Biochemist: The target is a bacterial family 2 glycosyl transferase, possibly just one domain of it: MRVSLIITTYNWQEALALVLASALRQTRLPDEIIVADDGSADGTSELVREVARQTPIPVHHCWQEDKGFRAARARNRAIAAATGEYVILIDGDIVPDRHFIEDHLLAARQGFFVQGGRVLLDQRRTRELLAGREVNLSFFARGLANRKNALRSRLLSLFFSCQAHGLSGIKTCNFAFFRADALAVNGFAEDFEGWGREDSDFAARLLNYGSRRWNLRFQAVAFHLYHPVQSRERLPANDTLLARTVTDNLVWCVNGIQKSTIESQKQ

The starting binder is a nanobody, numbered sequentially along its chain: EVQLVESGGGLVQPGGSLRLSCVGSGRFYSVGSMGWYRQAPGQEPEFLARIYANGLTTYADSVKGRFTISRDLAKSTVYLQMDYLKPEDTAVYYCNARLSPRGDEAWGQGTQVTVSS

In silico complex, binder last:
């Protein structure tokens, strides 16, 4: 099964360099990497180009003009460009464990999308990783939040991974789905701007489509670098958009990968 | 709180070579990458090269193949080897450090490179 790894990024070239290096050290390499760039003006372009030159794995830079926080649009452009049957989605500050791709592929099943976990790193551990130092990231290491998610165990995964039916805990920073299912719901709703809820809306439309949520525990381990809190100014407006998707059982979003119009309703 | 000092600039004939050095001090443990820029009079600053913590290097197309960035971690020093210099390479050369977490940059005061016969 071909897999596309999509990495969402904005103006953090050092984190992206670390994430790309980790993505290329996997026990099962992705078949392609797509950098979904929400308008970086730093050295991201040169970085992606050089990484692409050093590996036989296709690495594509999917850049868009910086018009604020538009993660949904950046992800949609990457999904549209993807050639893999299966898509794994992370943020450019998510450092995957060495078995991350292998674990996601082992969990992949038709009719499901996968919600993975993350381990939160404090500022000190983040600085150390970004400076290239060896960092202890085991369950007992200092500077971890959600530290149980640092455990990788197939046995624990068999016991604790489960189907879920709601939107609680949806985060597309460690998320996987079949590309065909994403296209069937028209990807992310691009009406979501600013931080929050575009991921929940996407999951809601996948559920409304008939896909099922698998919460993957103790596999597909990923470490989230510390960053300052994003503005939540848009969150009330985004909550309103999400509430409509849920209450109206929406599947297809109008402003997604394909830009549908409502001109037929105006006839 | 990271200080950068460039050295190694000077006058060189076309086709010649120079090696610039950038010595860092202060809270250097927070540096995620280091790079070189240049600015000629009346021009916008130009990115030249960058080295990341994992050793990956990137270059502007205008200098790829002629310039080489390298580092000595024990000395907190970054180098720019410049070969096959042209009069167009005449500029003030600046060292840059990008700090972690994201946001802050440190700059040196610059060193003059003049390529003239």
């Amino acid at each position: 099964m071909r897999v596309s790894l999509i990495i969402t990024t904005y103006n953090w070239q050092e984190a992206l360099a670390l994430v790309l290096a980790s993505a290329l050290r996997q026990t099962r390499l992705p078949d392609e990497i797509i950098v979904a760039d929400d308008g970086s003006a730093d050295g991201t372009s040169e970085l992606v180009r050089e990484v692409a030159r050093q590996t036989p794995i296709p690495v594509h830079h999917c850049w868009q003009e910086d018009k604020g926080f538009r993660a949904a649009r950046a992800r949609n452009r990457a999904i549209a460009a993807a050639t893999g049957e299966y898509v794994i989605l992370i943020d450019g500050d998510i450092v995957p464990d060495r078995h991350f791709i292998e674990d996601h592929l082992l969990a992949a099943r038709q009719g499901f999308f996968v919600q993975g976990g993350r381990v939160l790193l404090d500022q000190r551990r983040t600085r150390e990783l970004l400076a290239g130092r060896e960092v202890n990231l085991s369950f007992f290491a200092r500077g971890l939040a959600n530290r149980k998610n640092a455990l990788r165990s197939r046995l624990l995964s068999l016991f604790f991974s489960c189907q879920a039916h709601g939107l609680s805990g949806i985060k597309t920073c460690n998320f996987a789905f079949f590309r065909a299912d994403a296209l069937a719901v028209n990807g992310f709703a691009e009406d979501f701007e600013g931080w929050g809820r575009e991921d929940s809306d996407f999951a809601a439309r996948l559920l409304n489509y008939g896909s099922r949520r698998w919460n993957l525990r103790f596999q597909a381990v990923a470490f989230h670098l510390y960053h300052p809190v994003q503005s939540r100014e848009r969150l009330p407006a985004n909550d309103t958009l999400l509430a409509r998707t849920v209450t109206d059982n929406l599947v297809w979003c109008v402003n997604g990968i394909q830009k549908s119009t409502i001109e037929s309703q105006k006839q | 709180e990271v200080q950068l000092v460039e050295s190694g600039g000077g006058l060189v004939q076309p086709g010649g070579s120079l090696r610039l050095s950038c010595v860092g001090s202060g809270r250097f443990y927070s540096v995620g990458s280091m790079g070189w820029y240049r600015q000629a009079p009346g021009q916008e600053p130009e990115f030249l090269a960058r080295i990341y913590a994992n050793g990956l290097t990137t270059y502007a197309d205008s200098v790829k193949g002629r310039f080489t960035i390298s580092r000595d971690l024990a000395k907190s020093t970054v180098y720019l080897q410049m070969d096959y210099l042209k009069p167009e390479d005449t500029a003030v050369y600046y060292c840059n450090a990008r700090l972690s977490p994201r946001g802050d940059e440190a700059w040196g005061q610059g060193t003059q490179v003049t390529v003239s016969s």

What does the site look like?

Structural biologist: It is mostly helical, covering target stretches Gln13 to Arg25, Glu46 to Gln54 and Gln123 to Ala131, with loop residues such as Trp12, Asp42 and Tyr226. All structures and outcomes here are model predictions, plausible but untested by experiment. We compare each design with the reference, the best so far.

Biochemist: What do p.Tyr29Glu, p.Ser30Tyr and p.Tyr52Leu do to the starting binder?

Structural biologist: In CDR1, Tyr29 contacts target Arg133 and Ser30 target Arg127. In CDR2, Tyr52 hydrogen-bonds to target Gln13 and lies against Glu14, Ala17 and Leu47. Expected binding is about the same, so the reference stays. Glu29 has no stable partner, Tyr30 meets Arg127, and Leu52 keeps only Gln13 and Glu14. New contacts around target Asp42 may compensate.

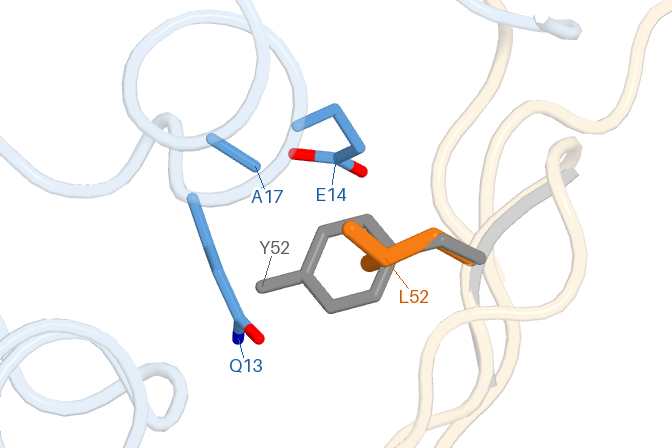
Binder p.Tyr52Leu near target Gln13, Glu14 and Ala17, with the old side chain gray, the new one orange and target residues blue. Here and below, any dashes link polar atoms that lie close in one sampled model; only those that persist from model to model count as bonds in the text.

Biochemist: And p.Tyr29Asp, p.Thr58Ile and p.Glu105Gln?

Structural biologist: Tyr29 rests on target Arg133, CDR2's Thr58 on target Glu46 and Glu50, and CDR3's Glu105 has no steady contact. This design is expected to be a weaker binder and is dropped. Ile58 adds target Leu47, but Asp29 hardly reaches the target and binder Leu56 leaves Glu50. Either loss could matter.

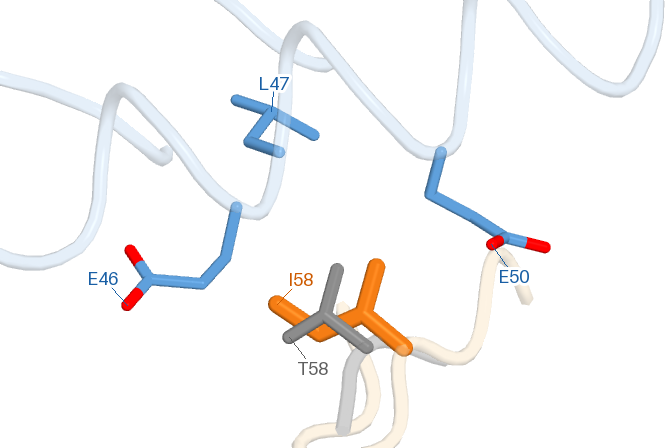
Binder p.Thr58Ile beside target Glu46, Leu47 and Glu50.

Biochemist: What about p.Thr58Arg, p.Tyr59Phe and p.Arg98Lys?

Structural biologist: Thr58 sits on target Glu46 and Glu50, while neighbouring Tyr59 only grazes the surface. CDR3's Arg98 forms salt bridges with target Glu14 and Asp42. By the model, binding is far less likely, and no reliable pose emerges. Lysine keeps the charge but may not span both carboxylates as arginine's broad tip does, though the other mutations could be responsible.

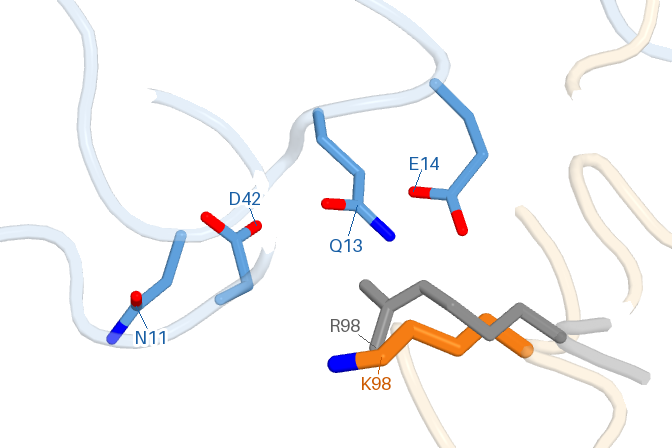
Binder p.Arg98Lys with target Gln13, Glu14 and Asp42.

Biochemist: Suppose we take p.Gly32Ile, p.Asn54His and p.Pro101Phe.

Structural biologist: CDR1's Gly32 skims target Glu14 and Leu130, CDR2's Asn54 skims Ala17 and Ala21, and CDR3's Pro101 touches target Gln123. A stronger binder is expected, and it becomes the reference. Ile32 now presses on Glu14 and Leu130, His54 reaches target Leu18 and Gly132, and Phe101 adds target Tyr226. Burying more surface probably helps, but no single mutation can take the credit.

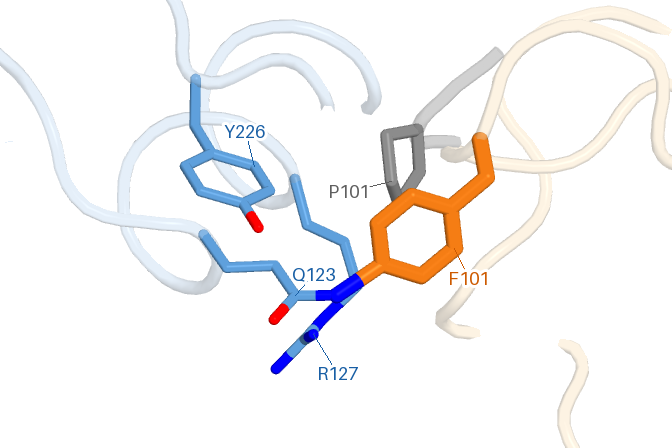
Binder p.Pro101Phe among target Gln123, Arg127 and Tyr226.

Biochemist: From there, p.Ser30Thr, p.Ile32Glu, p.Ser33Gly and p.Arg98Ile?

Structural biologist: Ser30 brushes target Arg127. The other three all meet target Glu14: Ile32 by packing, Ser33 by a hydrogen bond, Arg98 by a salt bridge. The design is much less likely to bind, and the model cannot place it confidently. Plausibly, Glu14 loses its polar partners while gaining a repulsive neighbour.

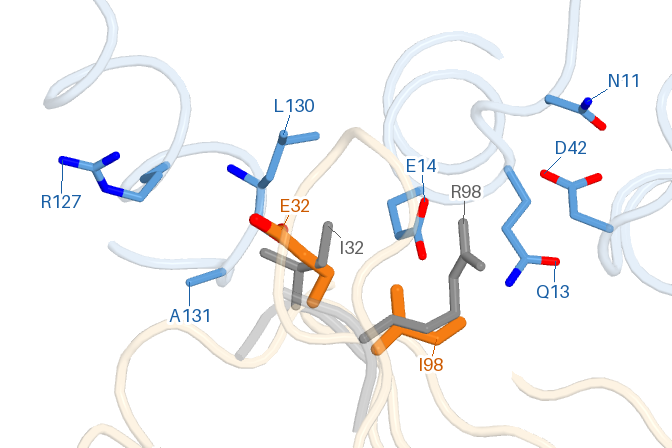
Binder p.Ile32Glu and p.Arg98Ile around target Glu14, Asp42 and Leu130.

Biochemist: How about p.Ser33Asn, p.Ala53His, p.Ser100Ile and p.Phe101Ser?

Structural biologist: The old residues contact, respectively, target Glu14, Ala131, Arg127, and Gln123 with Tyr226. The model expects a far weaker binder, without a dependable pose. Three small side chains grow, perhaps crowding the interface, while an aromatic contact disappears. The reference stands.

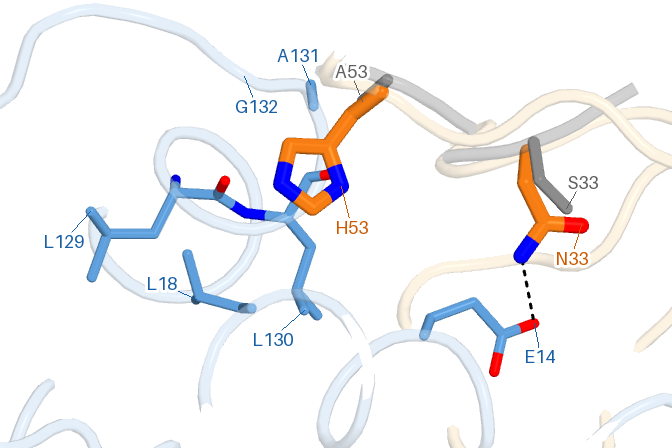
Binder p.Ser33Asn and p.Ala53His near target Glu14, Leu130 and Ala131.

Biochemist: What does p.Thr58Ile do alone?

Structural biologist: Thr58 lies against target Glu46 and Glu50. Predicted binding is weaker, so the mutation is not kept. Ile58 adds target Leu47, but binder Leu56 loses Glu50 and binder Arg98 loses target Gln13. The larger, nonpolar side chain may shift the fit.

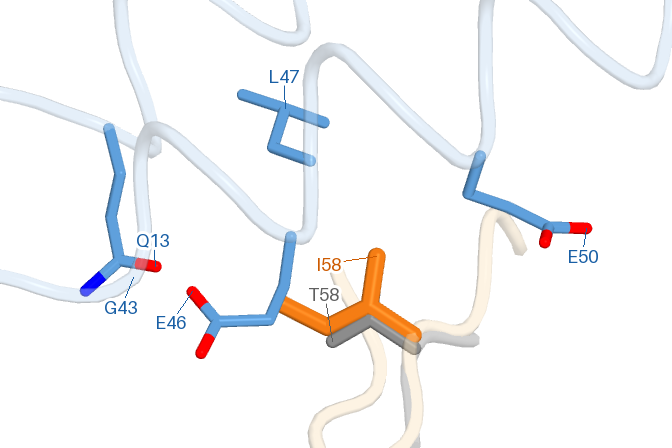
Binder p.Thr58Ile with target Gln13, Glu46, Leu47 and Glu50.

Biochemist: And p.His54Leu alone?

Structural biologist: His54 touches target Leu18 and Gly132. The model finds binding about equally likely, and the reference is unchanged. Leu54 nestles against target Leu18, Ala21 and Arg25, with a backbone hydrogen bond to Arg25, and binder Leu56 gains target Ala17, Leu47 and Val51. Lost contacts with target Ala131, Glu46 and Glu50 may cancel these gains.

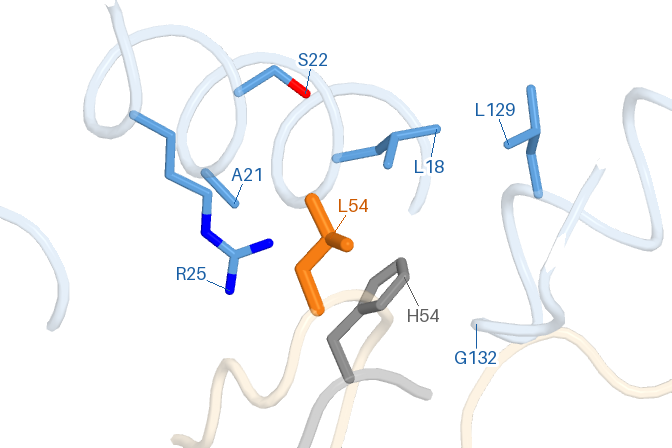
Binder p.His54Leu beside target Leu18, Ala21 and Arg25.

Biochemist: Consider p.Tyr29Asp, p.Ile32Gly, p.Met34Glu and p.Thr58Ile.

Structural biologist: Tyr29 now leans on target Arg127, Ile32 on Glu14 and Leu130, and Thr58 on Glu46 and Glu50. CDR1's Met34 has no lasting target contact. We expect a weaker binder and keep the reference. Asp29 and Gly32 make only glancing contact, and Glu34 nothing steady. Ile58 again coincides with binder Leu56 leaving Glu50, and could explain the decline by itself.

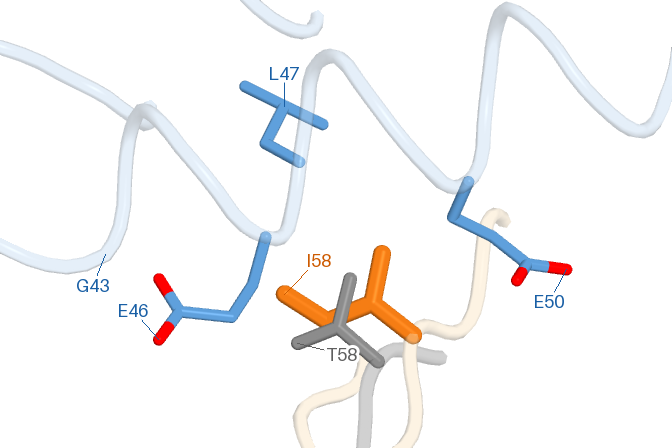
Binder p.Thr58Ile near target Gly43, Glu46, Leu47 and Glu50.

Biochemist: What of p.Ser30Glu, p.His54Leu, p.Thr58Ile and p.Ser100Ala?

Structural biologist: Ser30 grazes target Arg127, which Ser100 also contacts. His54 meets target Leu18 and Gly132, and Thr58 meets Glu46 and Glu50. This design is more likely to bind, by the model, and becomes the reference. Glu30 and Ala100 lie against Arg127. Binder Leu54, Leu56 and Ile58 cover target Ala17, Leu18, Ala21, Leu47 and Val51. Neither Leu54 nor Ile58 helps alone, so they may cooperate as a hydrophobic patch, or the gain may come from positions 30 and 100.

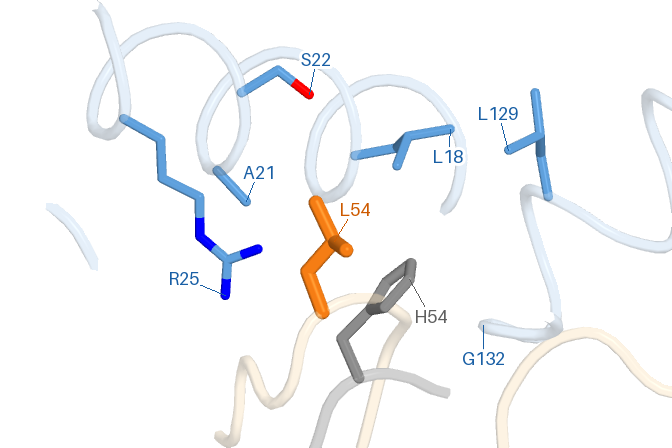
Binder p.His54Leu with target Leu18, Ala21, Ser22 and Arg25.

Biochemist: On that background, p.Tyr52Ile?

Structural biologist: Tyr52 hydrogen-bonds to target Gln13 and covers Glu14, Ala17 and Leu47. The result is expected to be a much weaker binder, so tyrosine stays. Ile52 retains only Glu14, and binder Leu54 and Leu56 lose contacts too. Leucine was tolerated here in different company, so isoleucine's branching near the backbone may be at fault, or this arrangement may depend more on the ring.

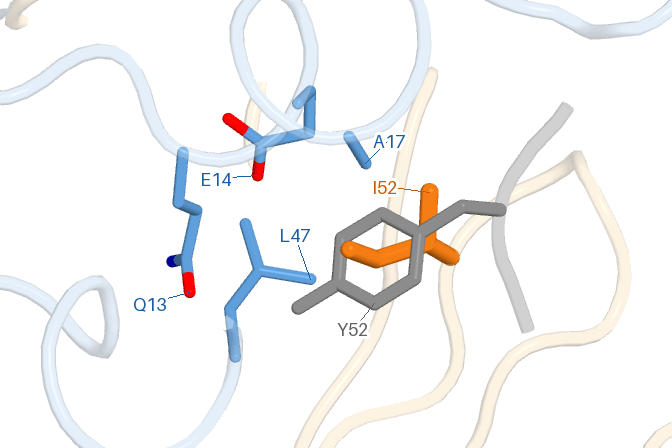
Binder p.Tyr52Ile facing target Gln13, Glu14, Ala17 and Leu47.

Biochemist: What happens with p.Ile32Gly by itself?

Structural biologist: Ile32 rests on target Glu14 and Leu130. With the original glycine restored, the model expects a stronger binder, our new reference. Gly32 scarcely touches the target, but binder Ala53 gains Leu130 and framework Leu73 gains target Gly132. Removing bulk may let this version settle closer, so isoleucine need not have contributed to the earlier gain.

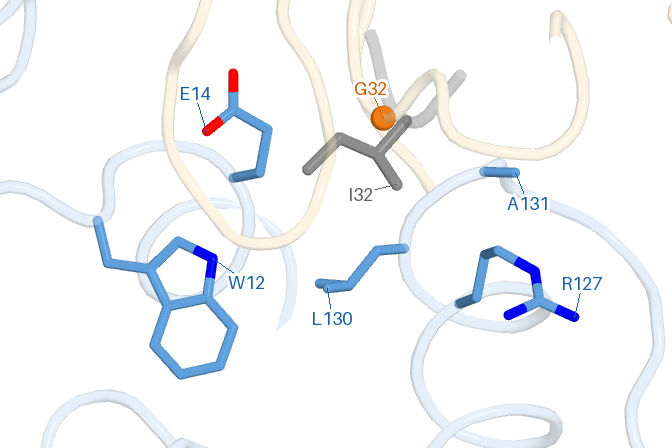
Binder p.Ile32Gly near target Glu14, Leu130 and Ala131.

Biochemist: And p.Leu99Met?

Structural biologist: Leu99, in CDR3, only brushes target Glu14. Expected binding is essentially unchanged, and the reference stays. Methionine is just as peripheral, which probably explains the tolerance.

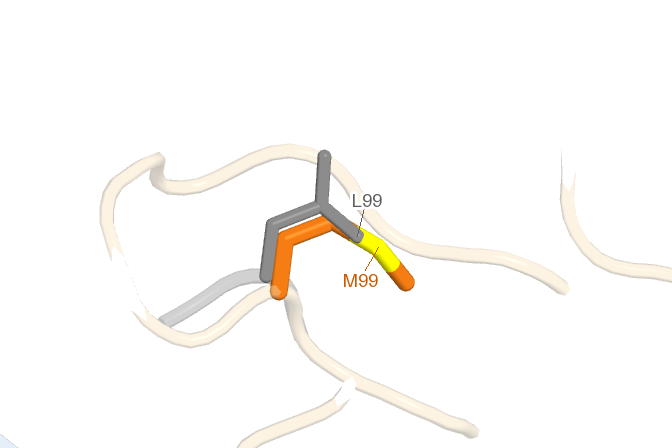
Binder p.Leu99Met, with no target residue close enough to draw.

Biochemist: How do p.Tyr29Asn, p.Glu30Ala, p.Leu56Ile and p.Tyr59Ser fare?

Structural biologist: Tyr29 lies on target Arg127, which Glu30 now merely skims. Leu56 contacts target Ala17 and Val51, and Tyr59 grazes Glu50. Binding is less likely by the model, so none is kept. Asn29 largely lets go of Arg127, and Ile56 trades Ala17 for target Ala21. Lost aromatic packing may contribute, although an earlier design tolerated Glu29 alongside Tyr30.

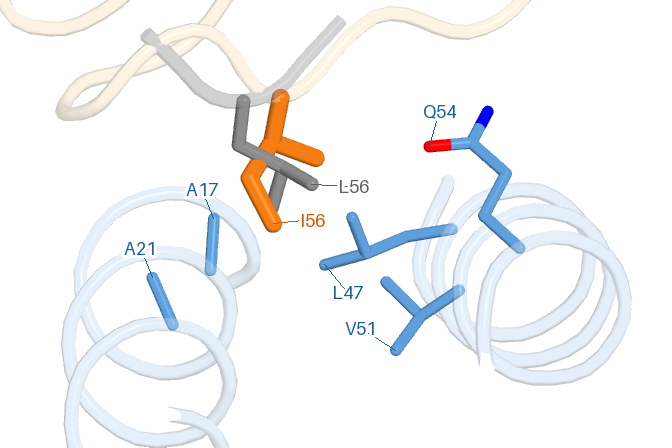
Binder p.Leu56Ile among target Ala17, Ala21 and Val51.

Biochemist: What about p.Ala53Val, p.Leu56Gly, p.Tyr59Trp and p.Leu99Ile?

Structural biologist: Ala53 sits against target Leu130, and Leu56 against Ala17 and Val51. Tyr59 and Leu99 are marginal. A far weaker binder is expected, with no trustworthy pose. Glycine would strip out part of the hydrophobic patch, and valine might crowd Leu130, but these effects cannot be separated.

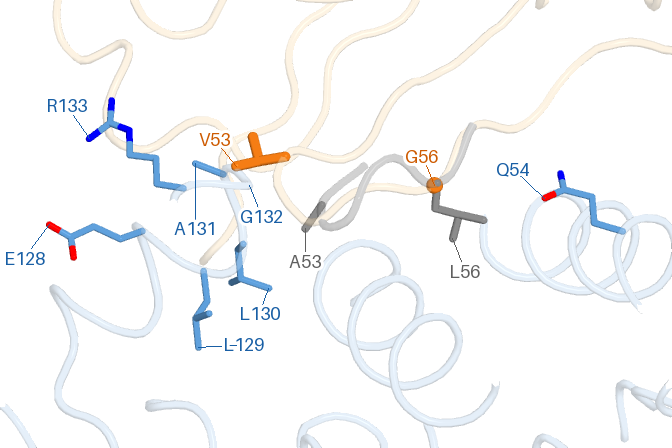
Binder p.Ala53Val and p.Leu56Gly, overlaid on the reference pose, near target Gln54, Leu130 and Ala131.

Biochemist: And p.Ser33Arg, p.Tyr52Ser and p.Arg98Leu?

Structural biologist: All three old residues contact target Glu14. Tyr52 also hydrogen-bonds to target Gln13, and Arg98 pairs with Asp42. The model considers binding far less likely and offers no convincing pose. An arginine at 33 apparently cannot make up for dismantling this network.

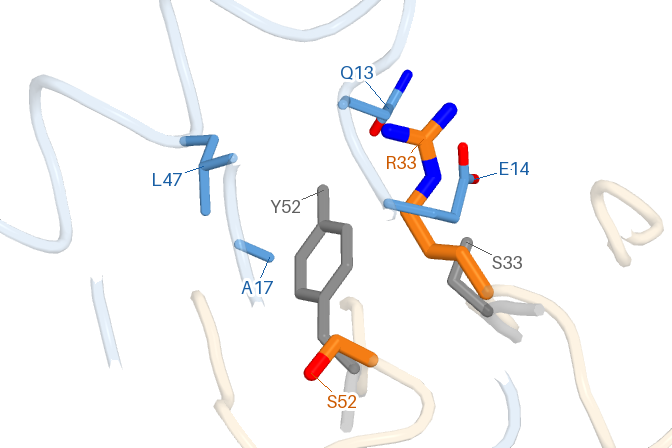
Binder p.Ser33Arg and p.Tyr52Ser, overlaid on the reference pose, near target Gln13, Glu14 and Ala17.

Biochemist: Which design is best overall?

Structural biologist: The one with Gly32 restored. Relative to the start it carries p.Ser30Glu, p.Asn54Leu, p.Thr58Ile, p.Ser100Ala and p.Pro101Phe. It is expected to be a much stronger binder, with a confidently modelled interface: EVQLVESGGGLVQPGGSLRLSCVGSGRFYEVGSMGWYRQAPGQEPEFLARIYALGLTIYADSVKGRFTISRDLAKSTVYLQMDYLKPEDTAVYYCNARLAFRGDEAWGQGTQVTVSS

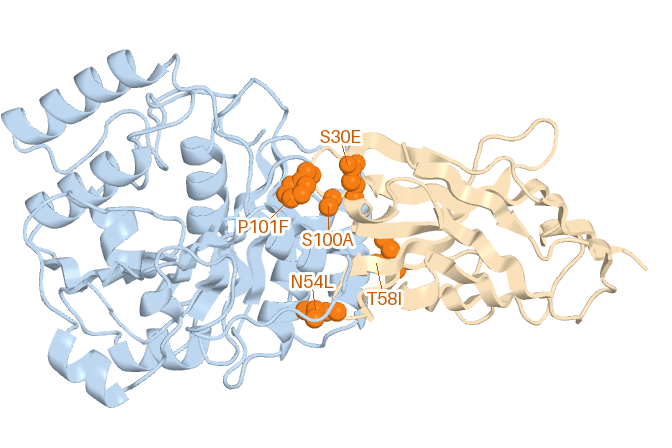
The final complex, with the target pale blue, the binder pale orange and side chains that differ from the start as orange spheres.

Biochemist: So what does this target want from a binder?

Structural biologist: The predictions favor a polar core of binder Ser33, Tyr52 and Arg98, supplying hydrogen bonds and salt bridges to target Gln13, Glu14 and Asp42. Beside it, they favor aliphatic side chains at binder positions 54, 56 and 58, together covering target Ala17, Leu18, Ala21, Leu47 and Val51. Aromatics suit the other flank, with binder Tyr29 on target Arg127 and Phe101 against target Trp12, Gln123 and Tyr226. Small residues seem to fit binder positions 32, 53 and 100, near target Leu130.

They argue against Ile52, against Ile58 without its accompanying mutations, and against Ile32 in the final arrangement. Replacing Ser33 or Arg98 also looks risky, though that evidence comes only from designs with several mutations.